Designing a minibinder against a Moraxella mobilisation domain protein

Our target is a bacterial mobilisation domain-containing protein from Moraxella, or possibly one domain of it. The site is a mostly helical surface, where leucines, isoleucines and tyrosines lie among asparagines and glutamines.

Here is the target: MYIEHHQEKIKNHNREIQEAKSQNNHDLVRILSRKKLGIKKQRLQLSIPIYDYEYLEKLAKNSHSSIQYYTTVIILEHLYSEKRLLGNEIEVLKKSNYELYKIGVNINQIAKANNAGDMVELPINQLYNQIQKHIKVVQDLLKSSTDIY

And here is the starting binder, 64 residues forming two helices: MITIEELYDKLKKDKDEISELLEEKKKIGDPAKDGLIDAVEDNLDLMQKVLDELAEEIERRRRQ

Predicted structure:
């Protein structure tokens, strides 16, 4: 009953997104896409030897993740045989976003120079290669991540 | 040699594909994914800004 209700919420949310896409309403698609649907979680309490806990804590810290999140990733990766992103991997994505931002600024600067009468050529092949490099980073991270079902 | 129009079309297609992948990740609403989702949404916004800049340049070239 509760699971079926949550699945119905997901179906309705997806229907809204598809409807907004069919209307070319990019702002609404963006708003709906960032809307977060709650899922029911069950808390798991574990007891492990103190030395193992301390080692786990060190590993989590090294991955820029809380011990709770790190442990959750271990369990879910085991259950689904699929990689989940740790904090340091999300940092790689954020760095790639910054490089894409710089590409956008560069295009804008060239456009402004040309509007001011300069004849600056847009390096289309170089931009293509740089953009594709960063898009591949995003694609690889999304395909490798694990979801909680 | 790729044209500016081909660059625009390729980036638009890639943005749409990433958006579809992200929607599959969002179906469950997992709060542990909020950081990933936000970073990818920022990436999509940045791709759109690049698309907008390319569209302006394409239009500028057509006016000449």
């Amino acid at each position: 009953m509760y699971i079926e209700h949550h699945q119905e919420k997901i179906k309705n949310h997806n229907r809204e997104i598809q409807e907004a896409k069919s209307q070319n309403n990019h702002d609404l698609v963006r708003i709906l896409s960032r809307k977060k649907l709650g899922i029911k979680k069950q808390r798991l309490q574990l007891s492990i030897p103190i030395y193992d806990y301390e080692y786990l804590e060190k590993l989590a810290k090294n991955s820029h993740s809380s011990i709770q999140y790190y442990t959750t990733v271990i369990i879910l990766e085991h259950l689904y045989s699929e990689k989940r992103l740790l904090g340091n991997e999300i940092e790689v994505l954020k760095k790639s976003n910054y490089e894409l931002y710089k590409i956008g600024v560069n295009i804008n600067q060239i456009a402004k120079a040309n509007n001011a009468g300069d004849m600056v050529e847009l390096p289309i092949n170089q931009l293509y290669n740089q953009i594709q490099k960063h898009i591949k980073v995003v694609q690889d991270l999304l395909k490798s991540s694990t979801d909680i079902y | 040699m790729i044209t500016i129009e081909e660059l625009y079309d390729k980036l638009k297609k890639d943005k749409d594909e990433i958006s579809e992948l992200l929607e599959e990740k969002k179906k469950i609403g997992d709060p542990a994914k909020d950081g990933l989702i936000d970073a990818v949404e920022d990436n999509l916004d940045l791709m759109q800004k690049v698309l907008d800049e390319l569209a302006e340049e394409i239009e500028r070239r057509r006016r000449q």

None of these binders has been made or tested, so every structure and every effect on binding is a prediction.

At the start, the binder's N-terminus and first helix run along the target from Ile124 to Lys143, and its second helix crosses target Leu93, Asn97, Tyr101 and Asn108. A script makes each mutant from the best design so far, which I call the incumbent. The residues that change are always the binder's.

1. Were the binder to take on Lys25 to Phe and Glu41 to Tyr, the predicted result would be a large loss of binding. Lys25, in the first helix, hydrogen bonds to the backbone of target Leu142, and Glu41, in the second, rests against target Arg34. Phenylalanine's ring cannot supply that bond, but the mutant cannot be placed reliably, so the cause stays open.

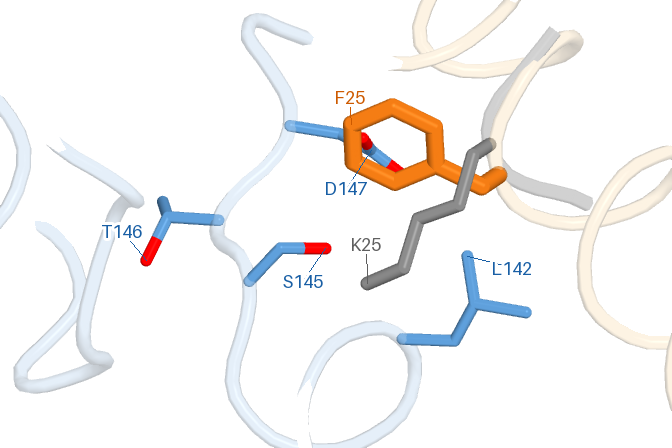
Lys25 to Phe is overlaid on the incumbent's pose near target Leu142 and Thr146, with the old side chain gray, the new one orange and target residues blue. The close-ups each come from a single predicted structure, whose polar contacts are dashed; the text goes by what most predictions agree on, which may be fewer bonds.

2. Introduced into the incumbent, Lys33 to Tyr, Asp34 to Asn and Leu36 to Asn produce a loss in predicted binding. The pose shifts, and loop position 33 leaves target Arg84 for Lys41. In the second helix, position 34 gives up target Lys36, while Asn36 hydrogen bonds to target Tyr69 and the Leu85 backbone. Perhaps those bonds do not repay the loss of leucine against leucine.

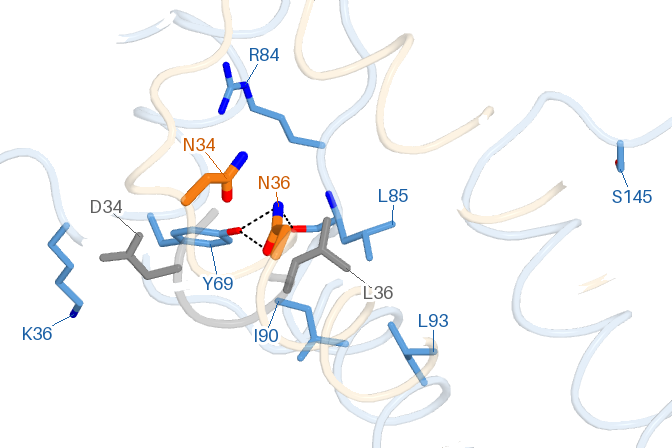
Leu36 to Asn and Asp34 to Asn appear with target Tyr69, Arg84 and Leu85.

3. The way I see it, Glu41 to Val with Arg61 to Tyr is a large loss for predicted binding. Both sit in the second helix, where Glu41 meets target Arg34 and Arg61 only grazes target Leu122 and Ile124. No dependable pose emerges. Removing an acid beside an arginine may hurt, as in the first mutant, but neither case isolates it.

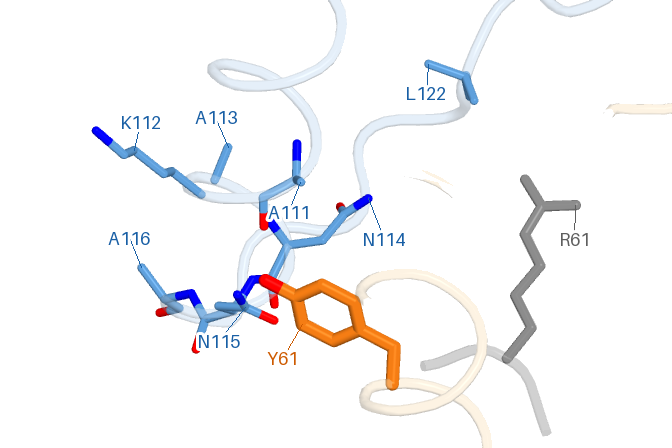
Arg61 to Tyr is overlaid on the incumbent's pose near target Asn114 and Leu122.

4. Were the binder to take on Met1 to His and Ile18 to Trp, we would expect much weaker binding. Met1 hardly reaches target Asn125, whereas Ile18, in the first helix, fits against target Val138 and Gln139. Tryptophan may be too bulky there, though the modelled complex is too uncertain to show it.

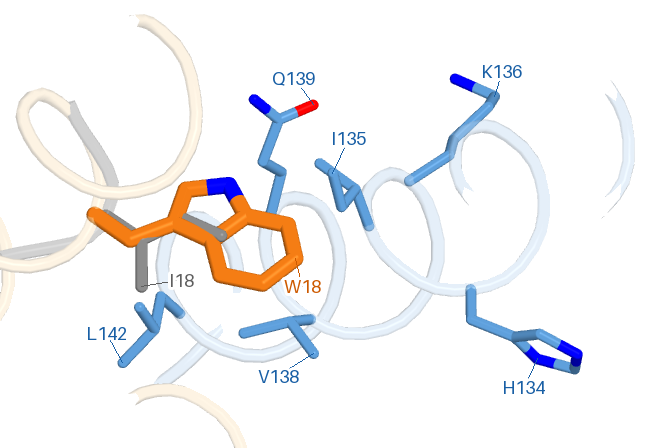
Ile18 to Trp is overlaid on the incumbent's pose near target Val138 and Gln139.

5. Introduced into the second helix, Asp38 to Ser, Asp42 to Glu and Leu46 to Tyr produce a loss in computed binding. The pose moves, and the aspartates' salt bridges to target Lys36 and Arg34 disappear. Tyr46 keeps the leucine's target neighbours, Asn97, Leu100 and Tyr101, so I suspect the lost charge pairs, without clearing the tyrosine.

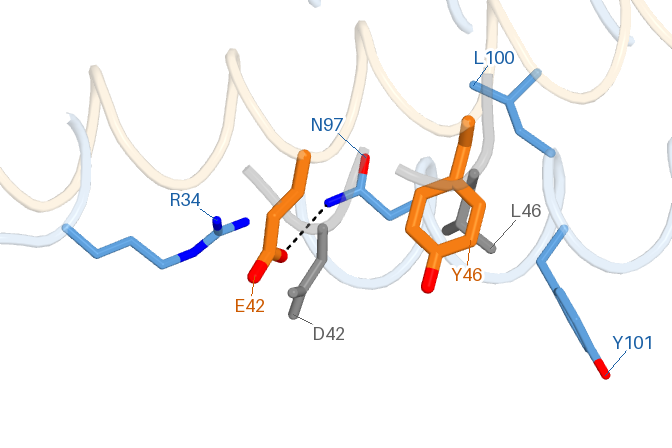
Leu46 to Tyr and Asp42 to Glu appear with target Arg34, Asn97, Leu100 and Tyr101.

6. As I read it, Lys26 to Thr with Gly29 to Asp is roughly a non-event for predicted binding, and the incumbent stays. In a shifted pose, position 26, late in the first helix, still touches target Ser33 but loses the hydrogen bond to its backbone. Asp29, in the loop, settles against target Lys36 and Ile39. The gains and losses may simply cancel.

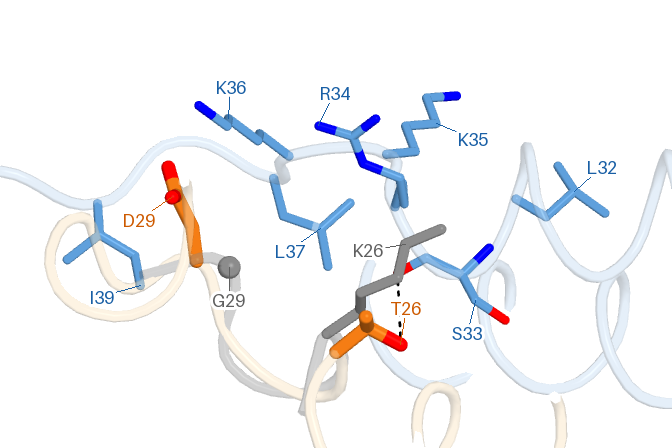
Gly29 to Asp and Lys26 to Thr appear with target Ser33, Lys36 and Ile39.

7. Were the binder to take on Lys25 to Phe, Asp30 to Asn and Glu41 to Lys, predicted binding would fall steeply. Besides replacing the lysine at target Leu142, this neutralizes the loop's salt bridge partner for target Arg84 and puts a positive charge where target Arg34 lay. Each could hurt, but we have no trustworthy pose to check.

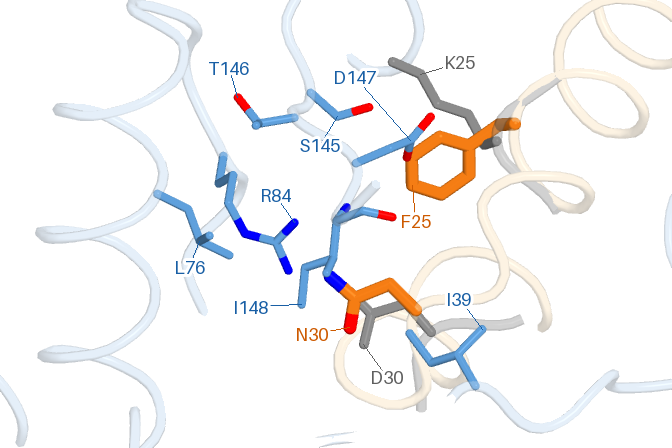
Lys25 to Phe and Asp30 to Asn are overlaid on the incumbent's pose near target Arg84 and Thr146.

8. Introduced into the incumbent, Leu36 to Ile and Asp38 to Ala produce a large loss in modelled binding. The binder shifts, with Ile36 still on target Leu85, but alanine cannot keep the salt bridge to target Lys36. Both mutants that remove Asp38 lose ground, which suggests the bridge matters in this design. Isoleucine's branching near the backbone could also suit this spot poorly.

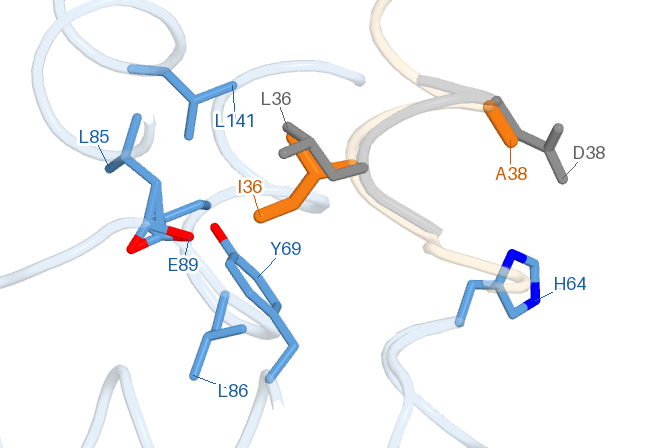
Leu36 to Ile and Asp38 to Ala appear near target Tyr69 and Leu85, with the incumbent overlaid on the new pose.

9. The way I see it, Gly29 to Leu with Leu46 to Trp is a loss for predicted binding. The pose shifts, Leu29 only brushes the target, and Trp46 lies on the familiar target Asn97, Leu100 and Tyr101. Like tyrosine before it, the bigger ring finds no new partners, so extra bulk here seems to buy nothing.

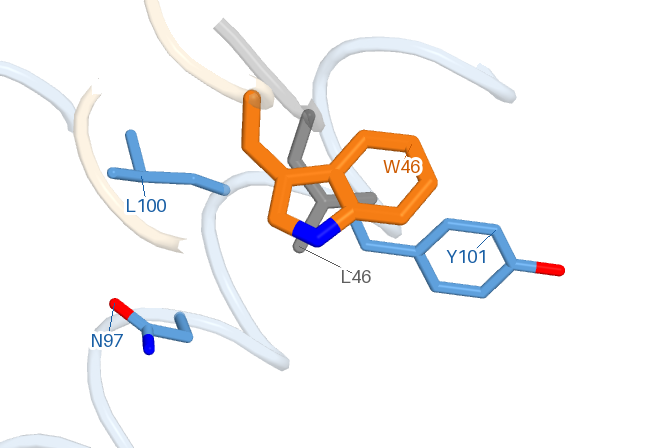
Leu46 to Trp appears with target Asn97, Leu100 and Tyr101.

10. Were the binder to take on Leu22 to Tyr, Lys25 to Glu and Asp30 to Val, the computed result would be a large loss of binding. Leu22, in the first helix, only skims target Leu142. Glutamate cannot donate the lysine's hydrogen bond to that residue's backbone, and valine cannot pair with target Arg84. These are plausible costs, but the mutant's placement is unresolved.

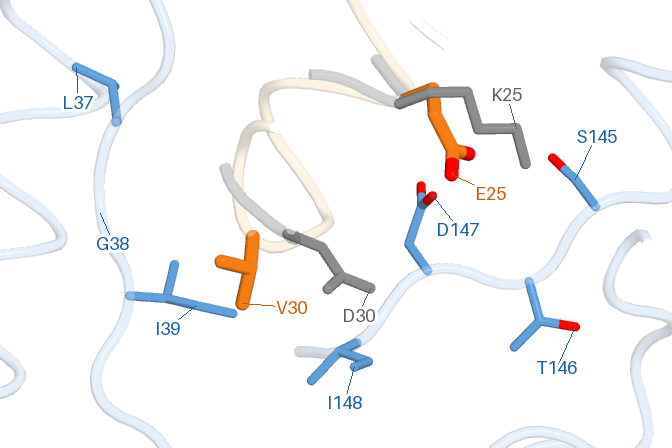
Lys25 to Glu and Asp30 to Val are overlaid on the incumbent's pose near target Ile39 and Asp147.

11. Introduced into the incumbent, Met1 to Asp, Leu46 to Ile and Lys49 to Phe produce a gain in predicted binding, and all three carry forward. Asp1 hydrogen bonds to target Asn125, and Ile46 keeps the leucine's partners. Lys49, in the second helix, has no lasting contact, but Phe49 lies across target Tyr101, Gly104 and Val105. Glycine has no side chain, so it leaves a hollow on a helix that a flat ring can cover. That is my favored explanation, although the changes are not separated. The pose also shifts, bringing binder Leu36 onto target Leu142 and binder Leu54 onto target Ile107.

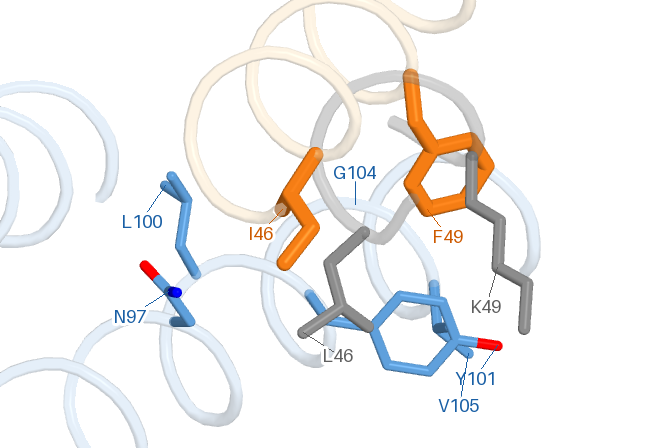
Leu46 to Ile and Lys49 to Phe appear with target Leu100, Tyr101, Gly104 and Val105.

12. To my eye, Asp14 to Tyr, Glu17 to Asn and Asp34 to Glu add up to a large loss for predicted binding. Asp14, in the first helix, hydrogen bonds to target Gln132 and leans on Ile135, while the other two scarcely reach the target. A big ring at 14 is therefore my suspect, though no convincing pose is available.

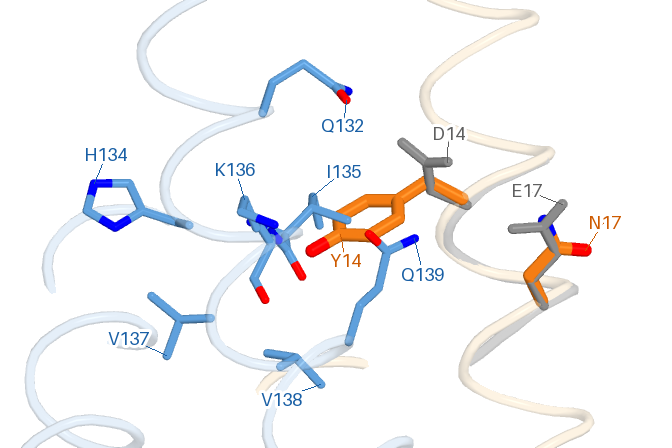
Asp14 to Tyr and Glu17 to Asn are overlaid on the incumbent's pose near target Gln132, Ile135 and Gln139.

13. Were the binder to take on Asp1 to Met, Ile28 to Ala and Asn43 to Phe, we would expect a loss of binding. Ala28, in the first helix, gives up only a faint touch on target Glu82. Phe43, in the second, reaches further, to target Leu100, His134 and Ile135, but forfeits the hydrogen bond to target Asn97, as Met1 does with target Asn125. Added packing apparently fails to cover those losses.

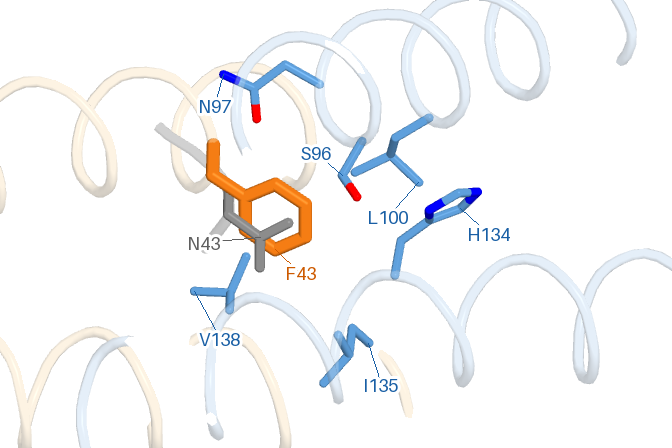
Asn43 to Phe appears with target Asn97, Leu100, His134, Ile135 and Val138.

14. Introduced into the second helix, Glu53 to His and Arg61 to Leu produce a large loss in computed binding. Glu53 lies against target Ile107 and hydrogen bonds to Asn108, whereas His53 holds on to nothing. The binder adopts a different pose, with Leu61 on target Asn88 and Glu89. Glu53 may be an anchor, although Arg61 is also replaced in the third mutant, which fares badly too.

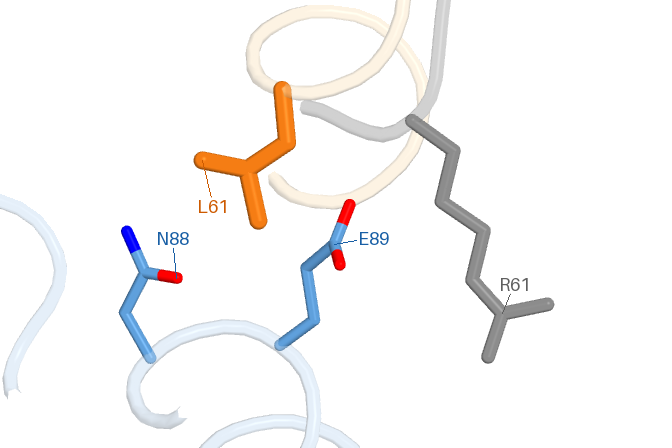
Arg61 to Leu appears with target Asn88 and Glu89, with the incumbent overlaid on the new pose.

15. The way I see it, Ile2 to Phe with Asp14 to Glu is a large loss for modelled binding. Near the N-terminus, Phe2 keeps target Tyr128 and the backbone bond to Asn125, but loses Ile124. Glu14 preserves the aspartate's contacts. Elsewhere, binder Lys10 leaves target Gln132 and binder Arg60 gains target Asn114. These small differences do not really explain so large a drop.

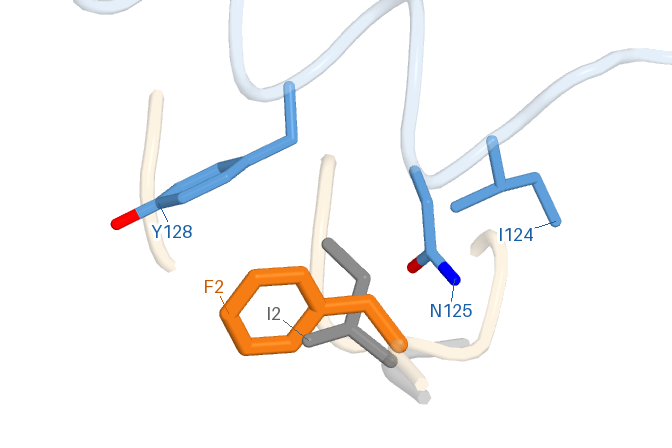
Ile2 to Phe appears with target Ile124, Asn125 and Tyr128.

16. Were the binder to take on Lys25 to Phe and Asn43 to Val, the predicted result would be a loss of binding. In this incumbent Lys25 forms a salt bridge with target Glu82, whereas Phe25 lies on target Ser145 and Thr146. Val43 stays beside target Asn97 without the hydrogen bond. The binder shifts, gaining target Tyr149 while its Leu11 and Leu36 lose hydrophobic contacts, which looks like a poor trade.

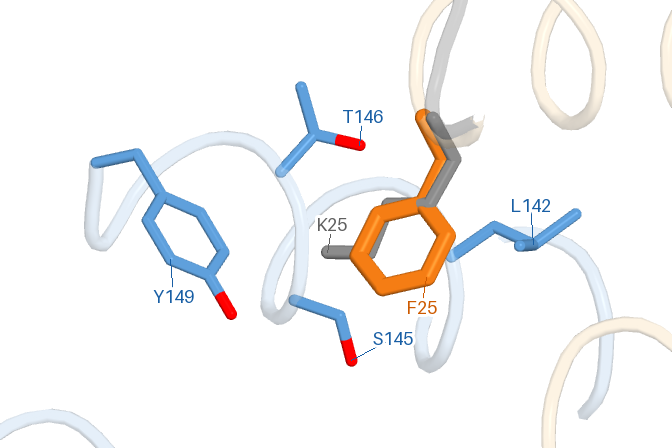
Lys25 to Phe appears with target Ser145, Thr146 and Tyr149, with the incumbent overlaid on the new pose.

17. Introduced into the incumbent, Leu21 to Lys and Met47 to Gln produce a gain in predicted binding, and both are kept. Leu21, in the first helix, rests on target Leu142 and Lys143, while Lys21 only grazes Leu142. Gln47, in the second, meets target Ile135 as methionine does. Binder Leu11 gains target Ile131, and binder Leu36 loses target Leu142. Polar side chains may suit these spots if they are partly exposed, but the contacts offer no clear explanation.

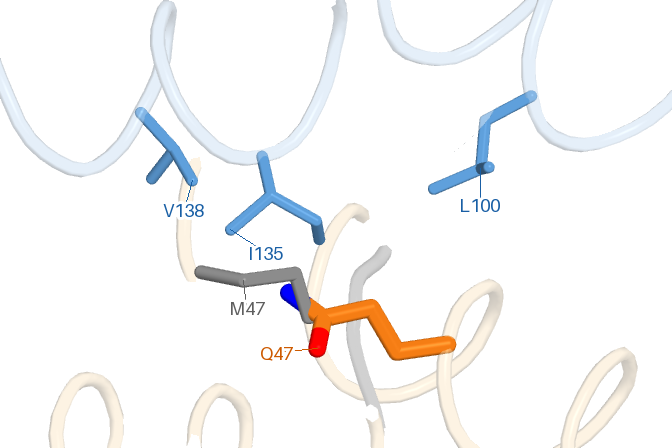
Met47 to Gln appears with target Leu100, Ile135 and Val138.

18. As I read it, Lys26 to Thr, Gly29 to His and Pro31 to Trp amount to a loss for predicted binding. Position 26 has no stable contact before or after. In the loop, His29 brushes target Tyr80 and Glu82, and Trp31 gains a contact with Tyr80. Glycine and proline often help a chain turn, so replacing both may cost more than that contact returns.

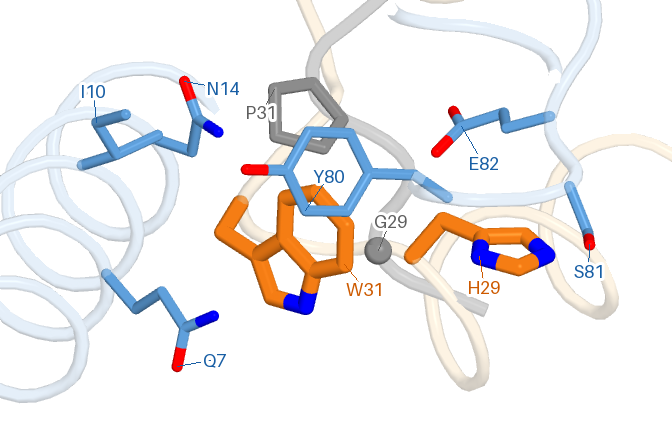
Pro31 to Trp and Gly29 to His appear with target Tyr80 and Glu82, with the incumbent overlaid on the new pose.

The best design overall is therefore mutant 17, which carries Met1 to Asp, Leu21 to Lys, Leu46 to Ile, Met47 to Gln and Lys49 to Phe. Its interface is modelled with confidence, and it is predicted to bind far better than the starting design.

Here is its sequence: DITIEELYDKLKKDKDEISEKLEEKKKIGDPAKDGLIDAVEDNLDIQQFVLDELAEEIERRRRQ

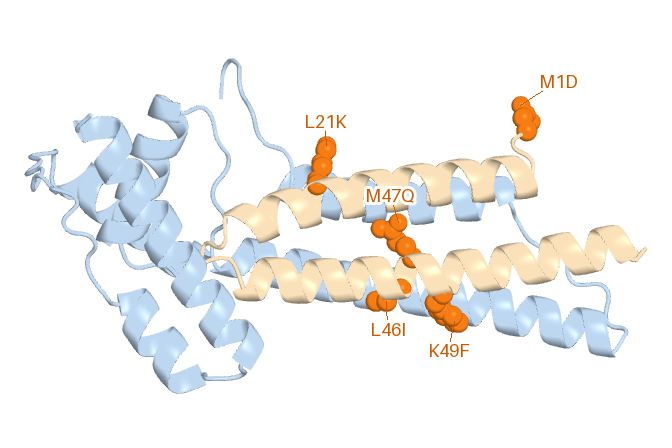
The final complex shows the target in pale blue and the binder in pale orange, with side chains that differ from the start as orange spheres.

So what does this target want? The predictions favor hydrophobic side chains along both helices. Binder Ile2, Ile4 and Leu7 cover the patch at target Ile124 and Tyr128, Leu11 meets target Ile131 and Ile135, Ile18 and Val40 meet target Val138, and Leu36 meets target Leu85. They favor an aliphatic residue at binder position 46 together with phenylalanine at 49, over target Tyr101, Gly104 and Val105.

They also favor polar partners for the target's amides: binder Asp14 for Gln132, Asn43 for Asn97, and Glu53 for Asn108. On the binder, lysine at 21 and glutamine at 47 are favored as a pair, and Lys25 seems worth keeping, since every mutant that replaces it does worse.

They disfavor mutants that put aromatic rings at binder positions 2, 14, 18, 43 or 46, replace the loop's glycine and proline together, or strip the acids that face the target's basic residues in the starting pose. Every change here comes in company, so each of these preferences is an inference from combinations.